Interviewer: How does a nanobody grip a site that mixes greasy strand residues with acidic side chains and polar loops? The target is a cyanophage baseplate Pam3 plug gp18 domain-containing protein from Halobacteriales.

Target sequence: MTVETIPIPTEKAKRKEPIRLETTELDAWPGHRFEIRFDWNGQLDRWVLRLTHVETGREFVRAPACLMREYALDPYVTFVLFDPANQAERVTPENLGDGVELGVFPGPGGGS

Starting nanobody: EVQLVESGGGLVQAGGSLRLSCVASGIIIENDMMAWYRQPPGNERDWVATIFIGITKYADSVKGRFTVSRDNAKNTLYLQMNSLEPEDTATYYCWDKLYNIWGQGTLVTVSS

Backbone model:
Amino acid sequence: MTVETIPIPTEKAKRKEPIRLETTELDAWPGHRFEIRFDWNGQLDRWVLRLTHVETGREFVRAPACLMREYALDPYVTFVLFDPANQAERVTPENLGDGVELGVFPGPGGGS
Amino acid sequence: EVQLVESGGGLVQAGGSLRLSCVASGIIIENDMMAWYRQPPGNERDWVATIFIGITKYADSVKGRFTVSRDNAKNTLYLQMNSLEPEDTATYYCWDKLYNIWGQGTLVTVSS
Repeated sequence: MTVETIPIPTEKAKRKEPIRLETTELDAWPGHRFEIRFDWNGQLDRWVLRLTHVETGREFVRAPACLMREYALDPYVTFVLFDPANQAERVTPENLGDGVELGVFPGPGGGS
Repeated sequence: EVQLVESGGGLVQAGGSLRLSCVASGIIIENDMMAWYRQPPGNERDWVATIFIGITKYADSVKGRFTVSRDNAKNTLYLQMNSLEPEDTATYYCWDKLYNIWGQGTLVTVSS
């Protein structure tokens, strides 16, 4: 199983445009793809994260995008947003993909 | 008692190498987001490197010269510093995000 970060298009993030990504290269789960969506909600002043297993259409997560929160797609993977430099208080249009990174970890939430 | 203790600092010539250690007690650091920071004399504390499970990230100023690693059996975080420059002179601190604890620091002085 590999641990990696998913590149996020910083220009779309800064413009508060919808971001849609797909994870087709996870070695641990060949034939399983995960759609990652970020949608800015201006009324809530936050990103909303949606995580979907492509092959079944099952939406595992629809929640505010928060730092260090585990977004589990059991039994496959867990996603976490984190700031390596620990300068951000929250996920913003300015820092998503630029300071704040999306990590993908093998297996059920928290790894181990 | 939860404690982080850095060691390995000292005086080194420019171009030299040094390895810092951060031994944790009272906690298991295996999966924690942990980081090295440094505070040059008379300046603010700067982020150096982060490890989170198997992901490592570095400040631009140290990329390619410094390597952060973790030995889970020894419950120890390392910072390998190569090709040292006088601008690397600082007190180096390790930090664990989950517990929000810092070590006492270890001084690195790089002479011309």

Designer: It has to cover the nonpolar surface while leaving polar groups with partners or water. Every structure and outcome here is a model prediction, so experiments might disagree. Numbering is sequential along each chain, with no antibody scheme. Mutated residues are the binder's, and the residues they touch are the target's.

Interviewer: What does threonine in place of Ile55 do? In CDR2, the isoleucine rests against target Val3, Glu4, Thr5, Phe82 and Phe105.

Designer: Computed binding goes down sharply, and no reliable pose emerges. The smaller, more polar threonine probably covers that patch poorly.

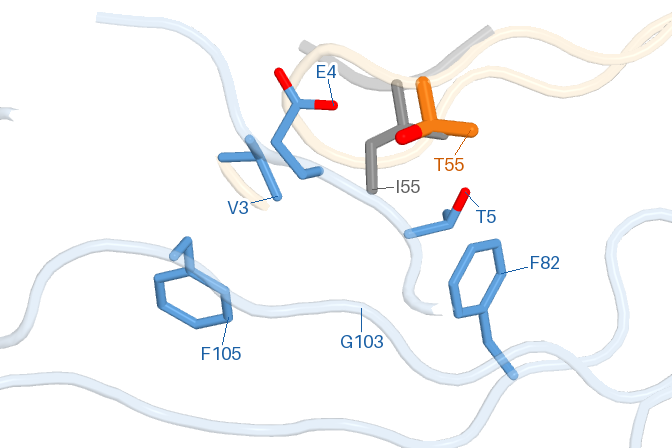
Threonine (orange) in place of Ile55 (gray), with target residues including Val3, Thr5, Phe82 and Phe105 in blue. In every panel, a dashed line is a polar contact in that particular model; the text counts only contacts that most of the models share.

Interviewer: And tyrosine in place of Met33, with histidine in place of Lys57? The CDR1 methionine touches target Met68, Phe82 and Pro84; the CDR2 lysine touches Pro84 and forms a salt bridge with Glu101.

Designer: The pair ranks far worse, with uncertain placement. Crowding by tyrosine or loss of the positive charge could be responsible.

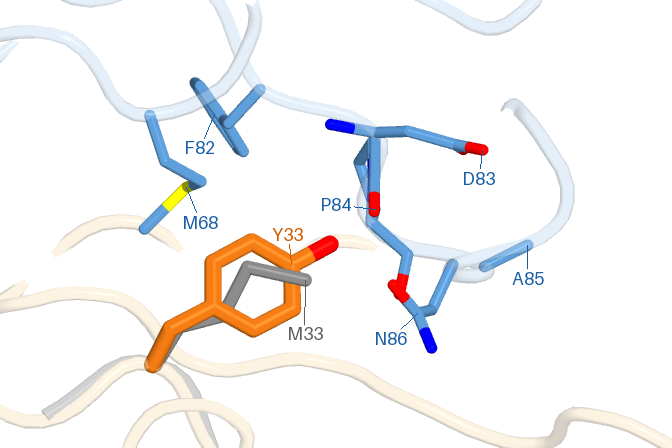
Tyrosine in place of Met33, laid onto the earlier pose near target Met68, Phe82 and Pro84.

Interviewer: What about leucine in place of Phe52 and alanine in place of Gly54, both in CDR2? The ring contacts target Met68, Val80, Phe82 and Phe105, while glycine grazes Val3.

Designer: This is predicted to bind better and becomes the running best. Ala54 packs against Val3, although Leu52 keeps only Phe82 and binder Ile55 loses its Phe82 contact. The added methyl or an easier fit for leucine may help, but neither mutation can be credited alone.

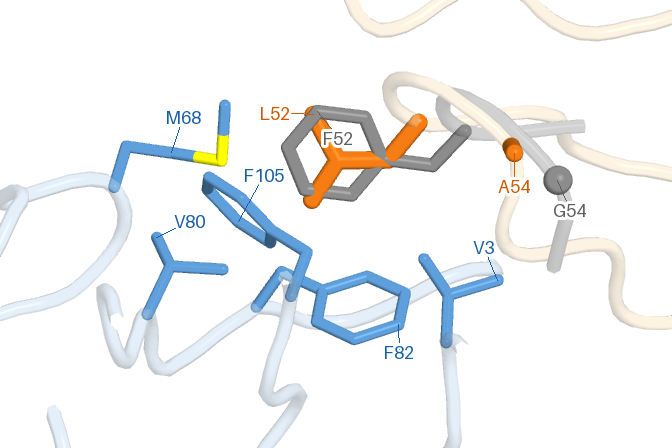
Leucine in place of Phe52 and alanine in place of Gly54, with target Val3, Met68, Val80, Phe82 and Phe105.

Interviewer: How about proline in place of Ile53, which leans on target Phe105 from the same loop?

Designer: The modelled interaction gets much weaker, with no dependable pose. Proline restricts the backbone and may distort CDR2.

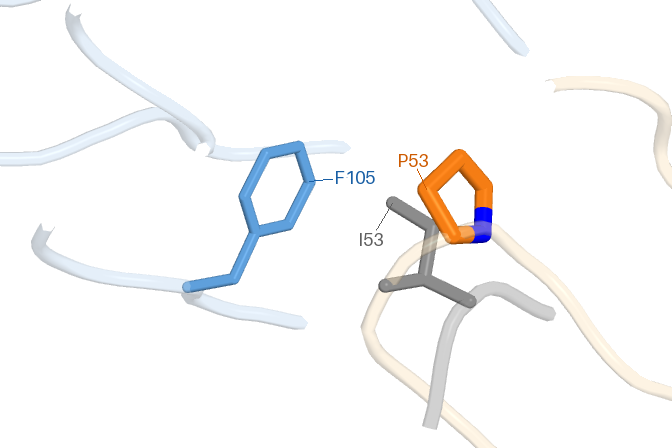
Proline in place of Ile53, beside target Phe105.

Interviewer: In CDR3, what about phenylalanine in place of Lys97, which touches target Met68 and hydrogen-bonds to Asn86?

Designer: The predicted effect is strongly negative. The ring touches both residues, and binder Ile55 regains Phe82, but the hydrogen bond disappears. Packing apparently cannot replace that polar contact.

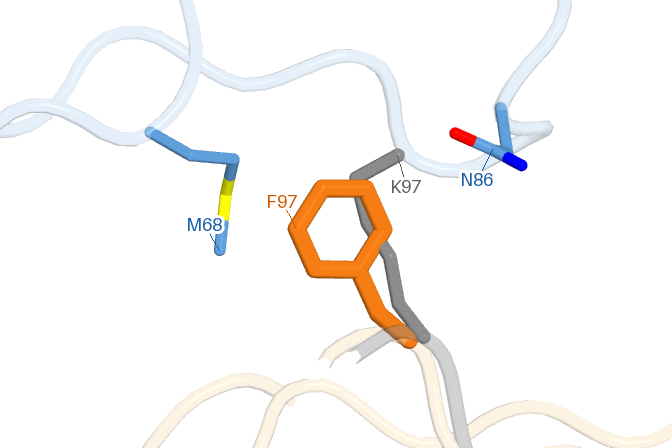
Phenylalanine in place of Lys97, with target Met68 and Asn86.

Interviewer: And glutamine in place of Met33, against target Met68, Phe82 and Pro84?

Designer: It ranks far worse and cannot be placed reliably. Glutamine has similar reach, but its amide probably suits these nonpolar neighbours badly.

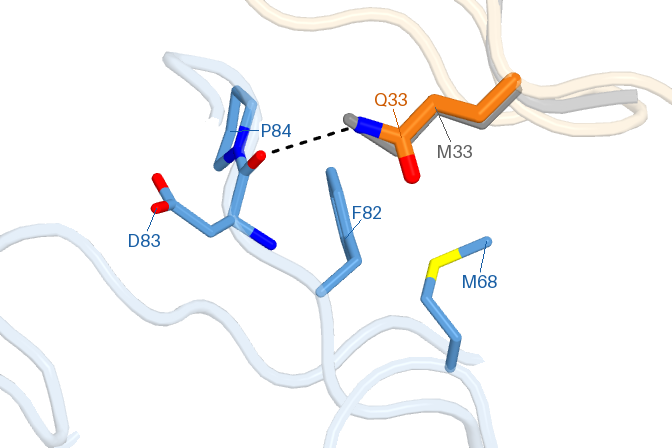
Glutamine in place of Met33, with target Met68, Phe82, Asp83 and Pro84.

Interviewer: Take valine in place of Ile53 and threonine in place of Lys97. The isoleucine meets target Phe105, the lysine Met68 and Asn86.

Designer: Computed binding goes down steeply, leaving the pose unclear. Either shorter side chain might fall short of its partners.

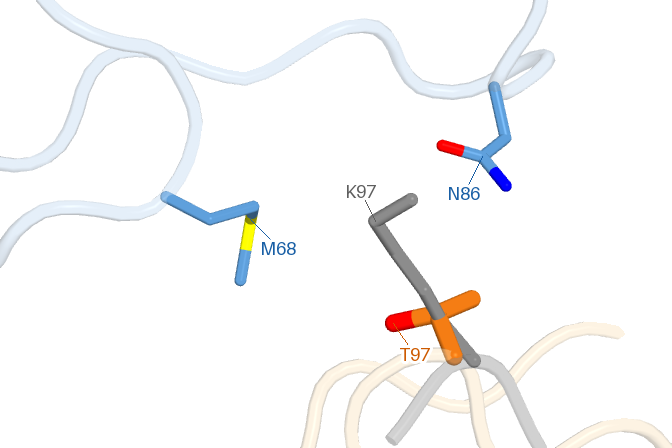
Threonine in place of Lys97, with target Met68 and Asn86.

Interviewer: What of leucine in place of Lys97 alone, at that Met68 and Asn86 contact?

Designer: It is predicted to bind far worse, without a trustworthy pose. Like phenylalanine, leucine cannot offer Asn86 a side-chain hydrogen bond, which may explain both losses.

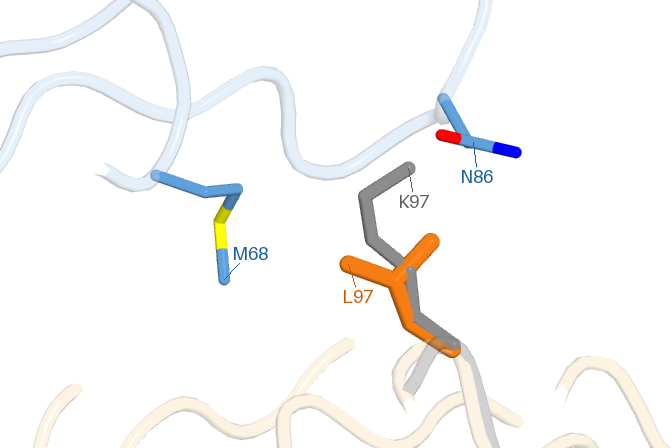
Leucine in place of Lys97, laid onto the earlier pose beside target Met68 and Asn86.

Interviewer: This round has tryptophan in place of Leu52 and leucine in place of Lys57. In the running best, Leu52 touches target Phe82, while Lys57 touches Pro84, hydrogen-bonds to Thr5 and pairs with Glu101.

Designer: The modelled interaction gets far weaker, and its geometry is uncertain. Tryptophan may be too bulky, and leucine cannot make lysine's polar contacts; either could matter.

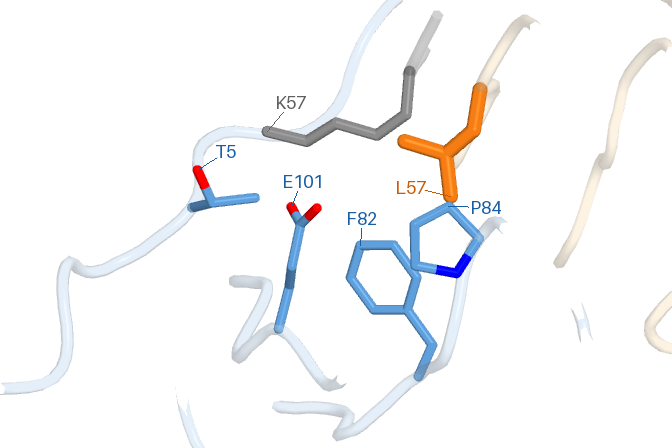
Leucine in place of Lys57, with target Thr5, Phe82, Pro84 and Glu101.

Interviewer: And glutamate in place of Thr50, with valine in place of Ile55? The CDR2 threonine packs against target Pro84 and hydrogen-bonds to its backbone; the isoleucine now touches Val3, Thr5 and Gly103.

Designer: They rank far worse, with no convincing pose. Glutamate might bury a charge against the target's backbone, while valine offers less surface for packing.

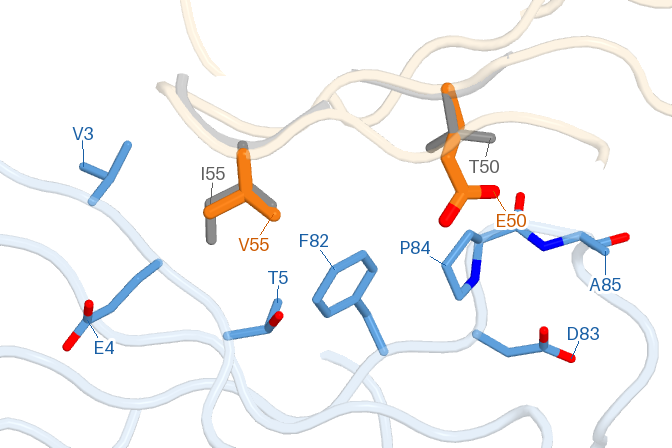
Glutamate in place of Thr50 and valine in place of Ile55, laid onto the earlier pose near target Val3, Thr5 and Pro84.

Interviewer: What about serine in place of Thr50 and arginine in place of Lys57? Both old residues touch target Pro84, and the lysine also engages Thr5 and Glu101.

Designer: The predicted effect is strongly negative, and placement is unreliable. The hydroxyl and charge both survive, so exact shape probably matters at one or both positions.

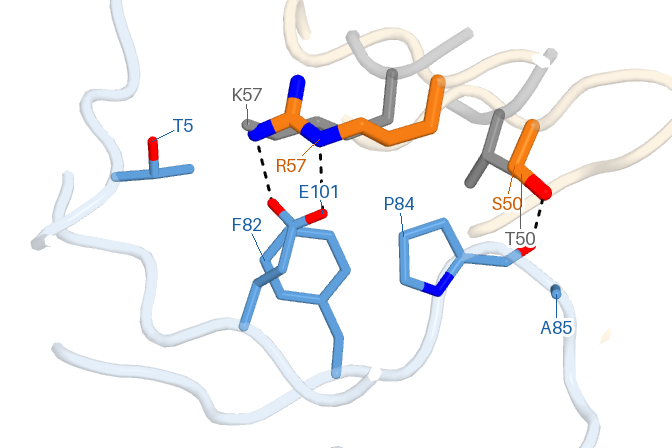
Serine in place of Thr50 and arginine in place of Lys57, near target Thr5, Pro84 and Glu101.

Interviewer: How does threonine in place of Trp95 fare? That CDR3 ring lies against target Asn86.

Designer: Computed binding goes down a long way, with no clear pose. Removing so large a ring may leave a gap or unsettle CDR3.

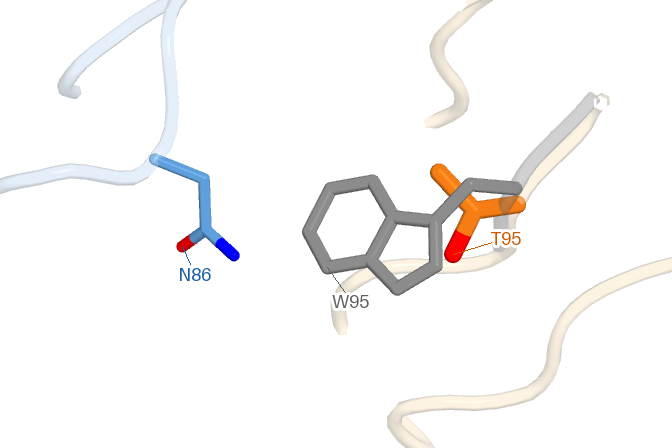
Threonine in place of Trp95, beside target Asn86.

Interviewer: And arginine in place of Ile53, at the contact with target Phe105?

Designer: Computed binding goes up, making this the running best. Arginine keeps Phe105 and adds a salt bridge to target Glu70. Its long stem probably preserves packing while its charged tip supplies the gain.

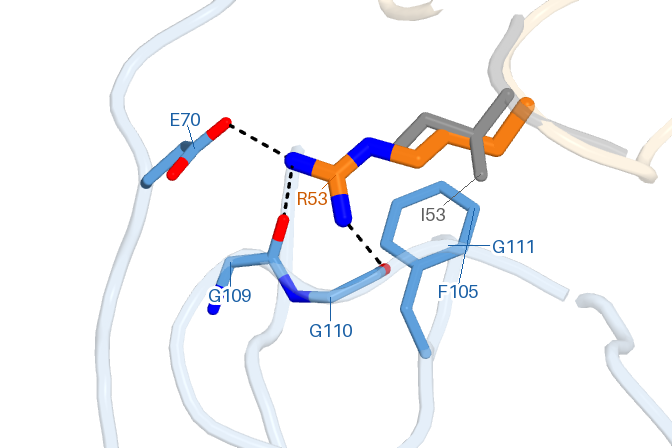
Arginine in place of Ile53, near target Glu70 and Phe105.

Interviewer: On this background, what does glutamine in place of Met33 do? Methionine still touches target Met68, Phe82 and Pro84.

Designer: It ranks worse, though the drop is smaller than before. Glutamine keeps Met68 and hydrogen-bonds to the backbone of target Asp83, but loses Phe82 and Pro84. The new bond seemingly does not repay the lost packing.

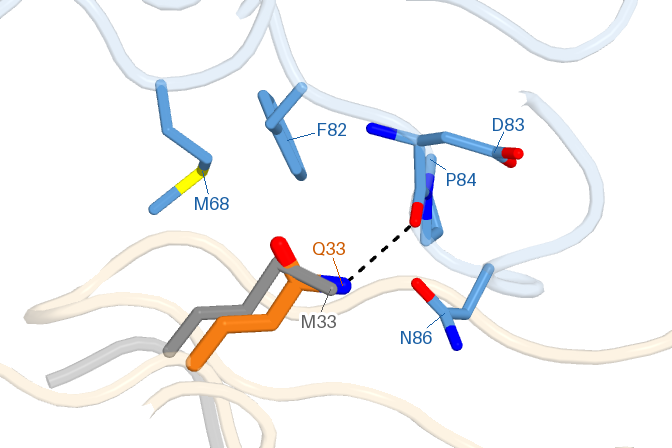
Glutamine in place of Met33, near target Met68, Phe82, Asp83 and Pro84.

Interviewer: Consider leucine in place of Thr50 and lysine in place of Arg53. The threonine bonds to target Pro84; the arginine engages Glu70 and Phe105.

Designer: The variant is predicted to bind much worse, and its pose is doubtful. Leucine lacks the bonding hydroxyl, and lysine may fit Glu70 less well, but their effects cannot be separated.

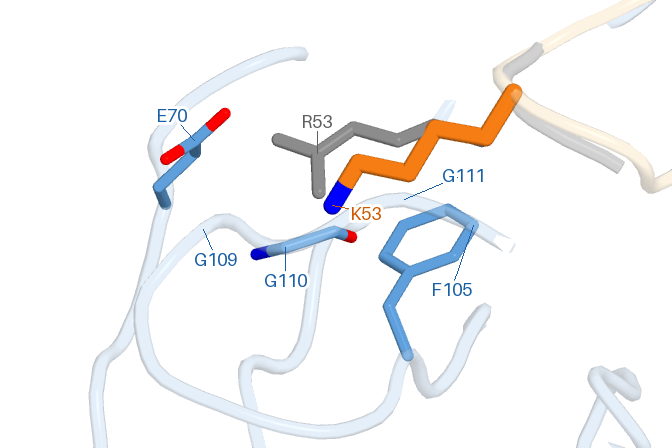
Lysine in place of Arg53, laid onto the earlier pose near target Glu70 and Phe105.

Interviewer: What about serine in place of Arg53 alone, by those same partners, Glu70 and Phe105?

Designer: The modelled interaction gets much weaker. Serine still touches Phe105 but has no salt bridge, supporting the idea that reaching Glu70 matters.

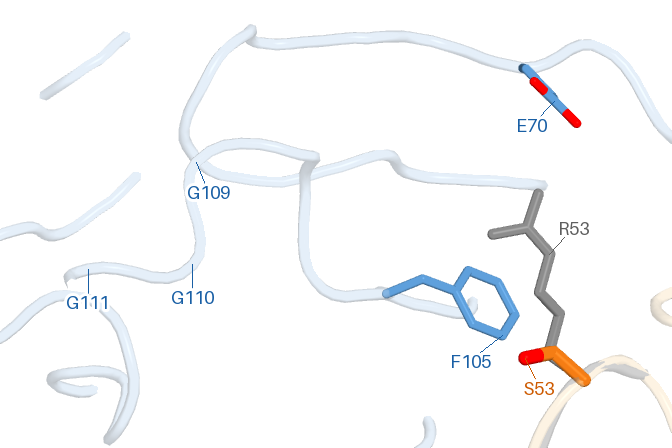
Serine in place of Arg53, near target Glu70 and Phe105.

Interviewer: And asparagine in place of Ile55, which now spans target Val3, Glu4, Thr5, Phe82, Gly103 and Phe105?

Designer: It ranks far worse. Only the Phe105 contact remains. As with threonine, a polar side chain seems ill suited here.

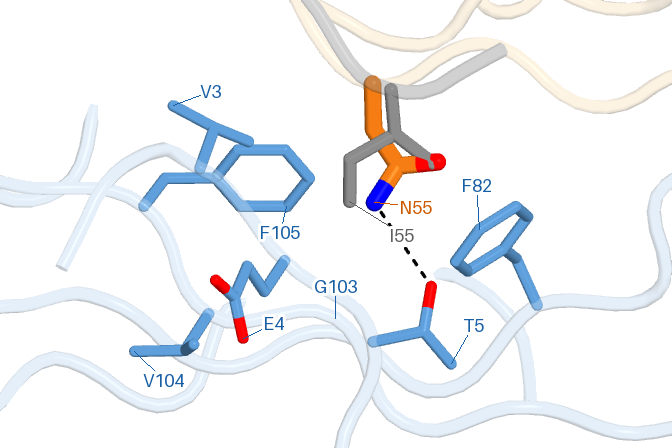
Asparagine in place of Ile55, near target Val3, Thr5, Phe82 and Phe105.

Interviewer: Which design is best overall?

Designer: The one carrying leucine in place of Phe52, arginine in place of Ile53 and alanine in place of Gly54. It is predicted to bind far better than the start, with a confidently modelled interface.

Its sequence: EVQLVESGGGLVQAGGSLRLSCVASGIIIENDMMAWYRQPPGNERDWVATILRAITKYADSVKGRFTVSRDNAKNTLYLQMNSLEPEDTATYYCWDKLYNIWGQGTLVTVSS

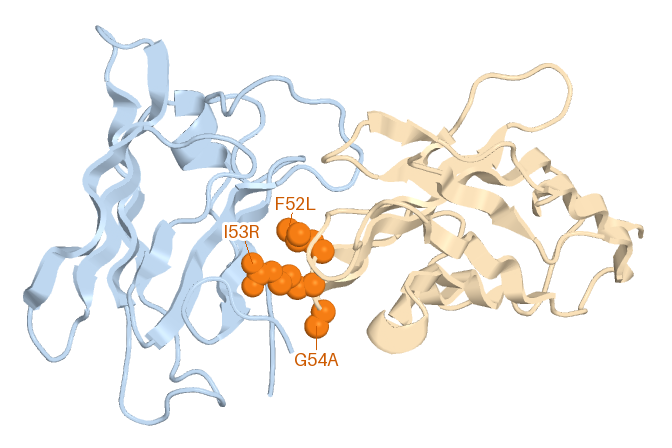
The final complex, with the target pale blue, the binder pale orange and side chains that differ from the start as orange spheres.

Interviewer: So what does this target want from a binder?

Designer: The predictions favor nonpolar cover bordered by positive charges. Binder Met33, Leu52 and Ile55 cover the patch around target Phe82, and Ala54 meets Val3, though the leucine and alanine are supported only as a pair. Binder Arg53 pairs with target Glu70, and Lys57 with Glu101.

Along the target's loop, binder Thr50 hydrogen-bonds to Pro84, while Trp95 packs against Asn86 and Lys97 bonds to it. Framework Tyr37 and Trp47 add bonds to that loop's backbone, though no round tests them.

The predictions disfavor polar replacements at binder positions 33 and 55, proline or serine at 53, greasy residues at 97 and shrinking Trp95 to threonine. Thr50 and Lys57 also look worth keeping, although that evidence comes only from paired mutations.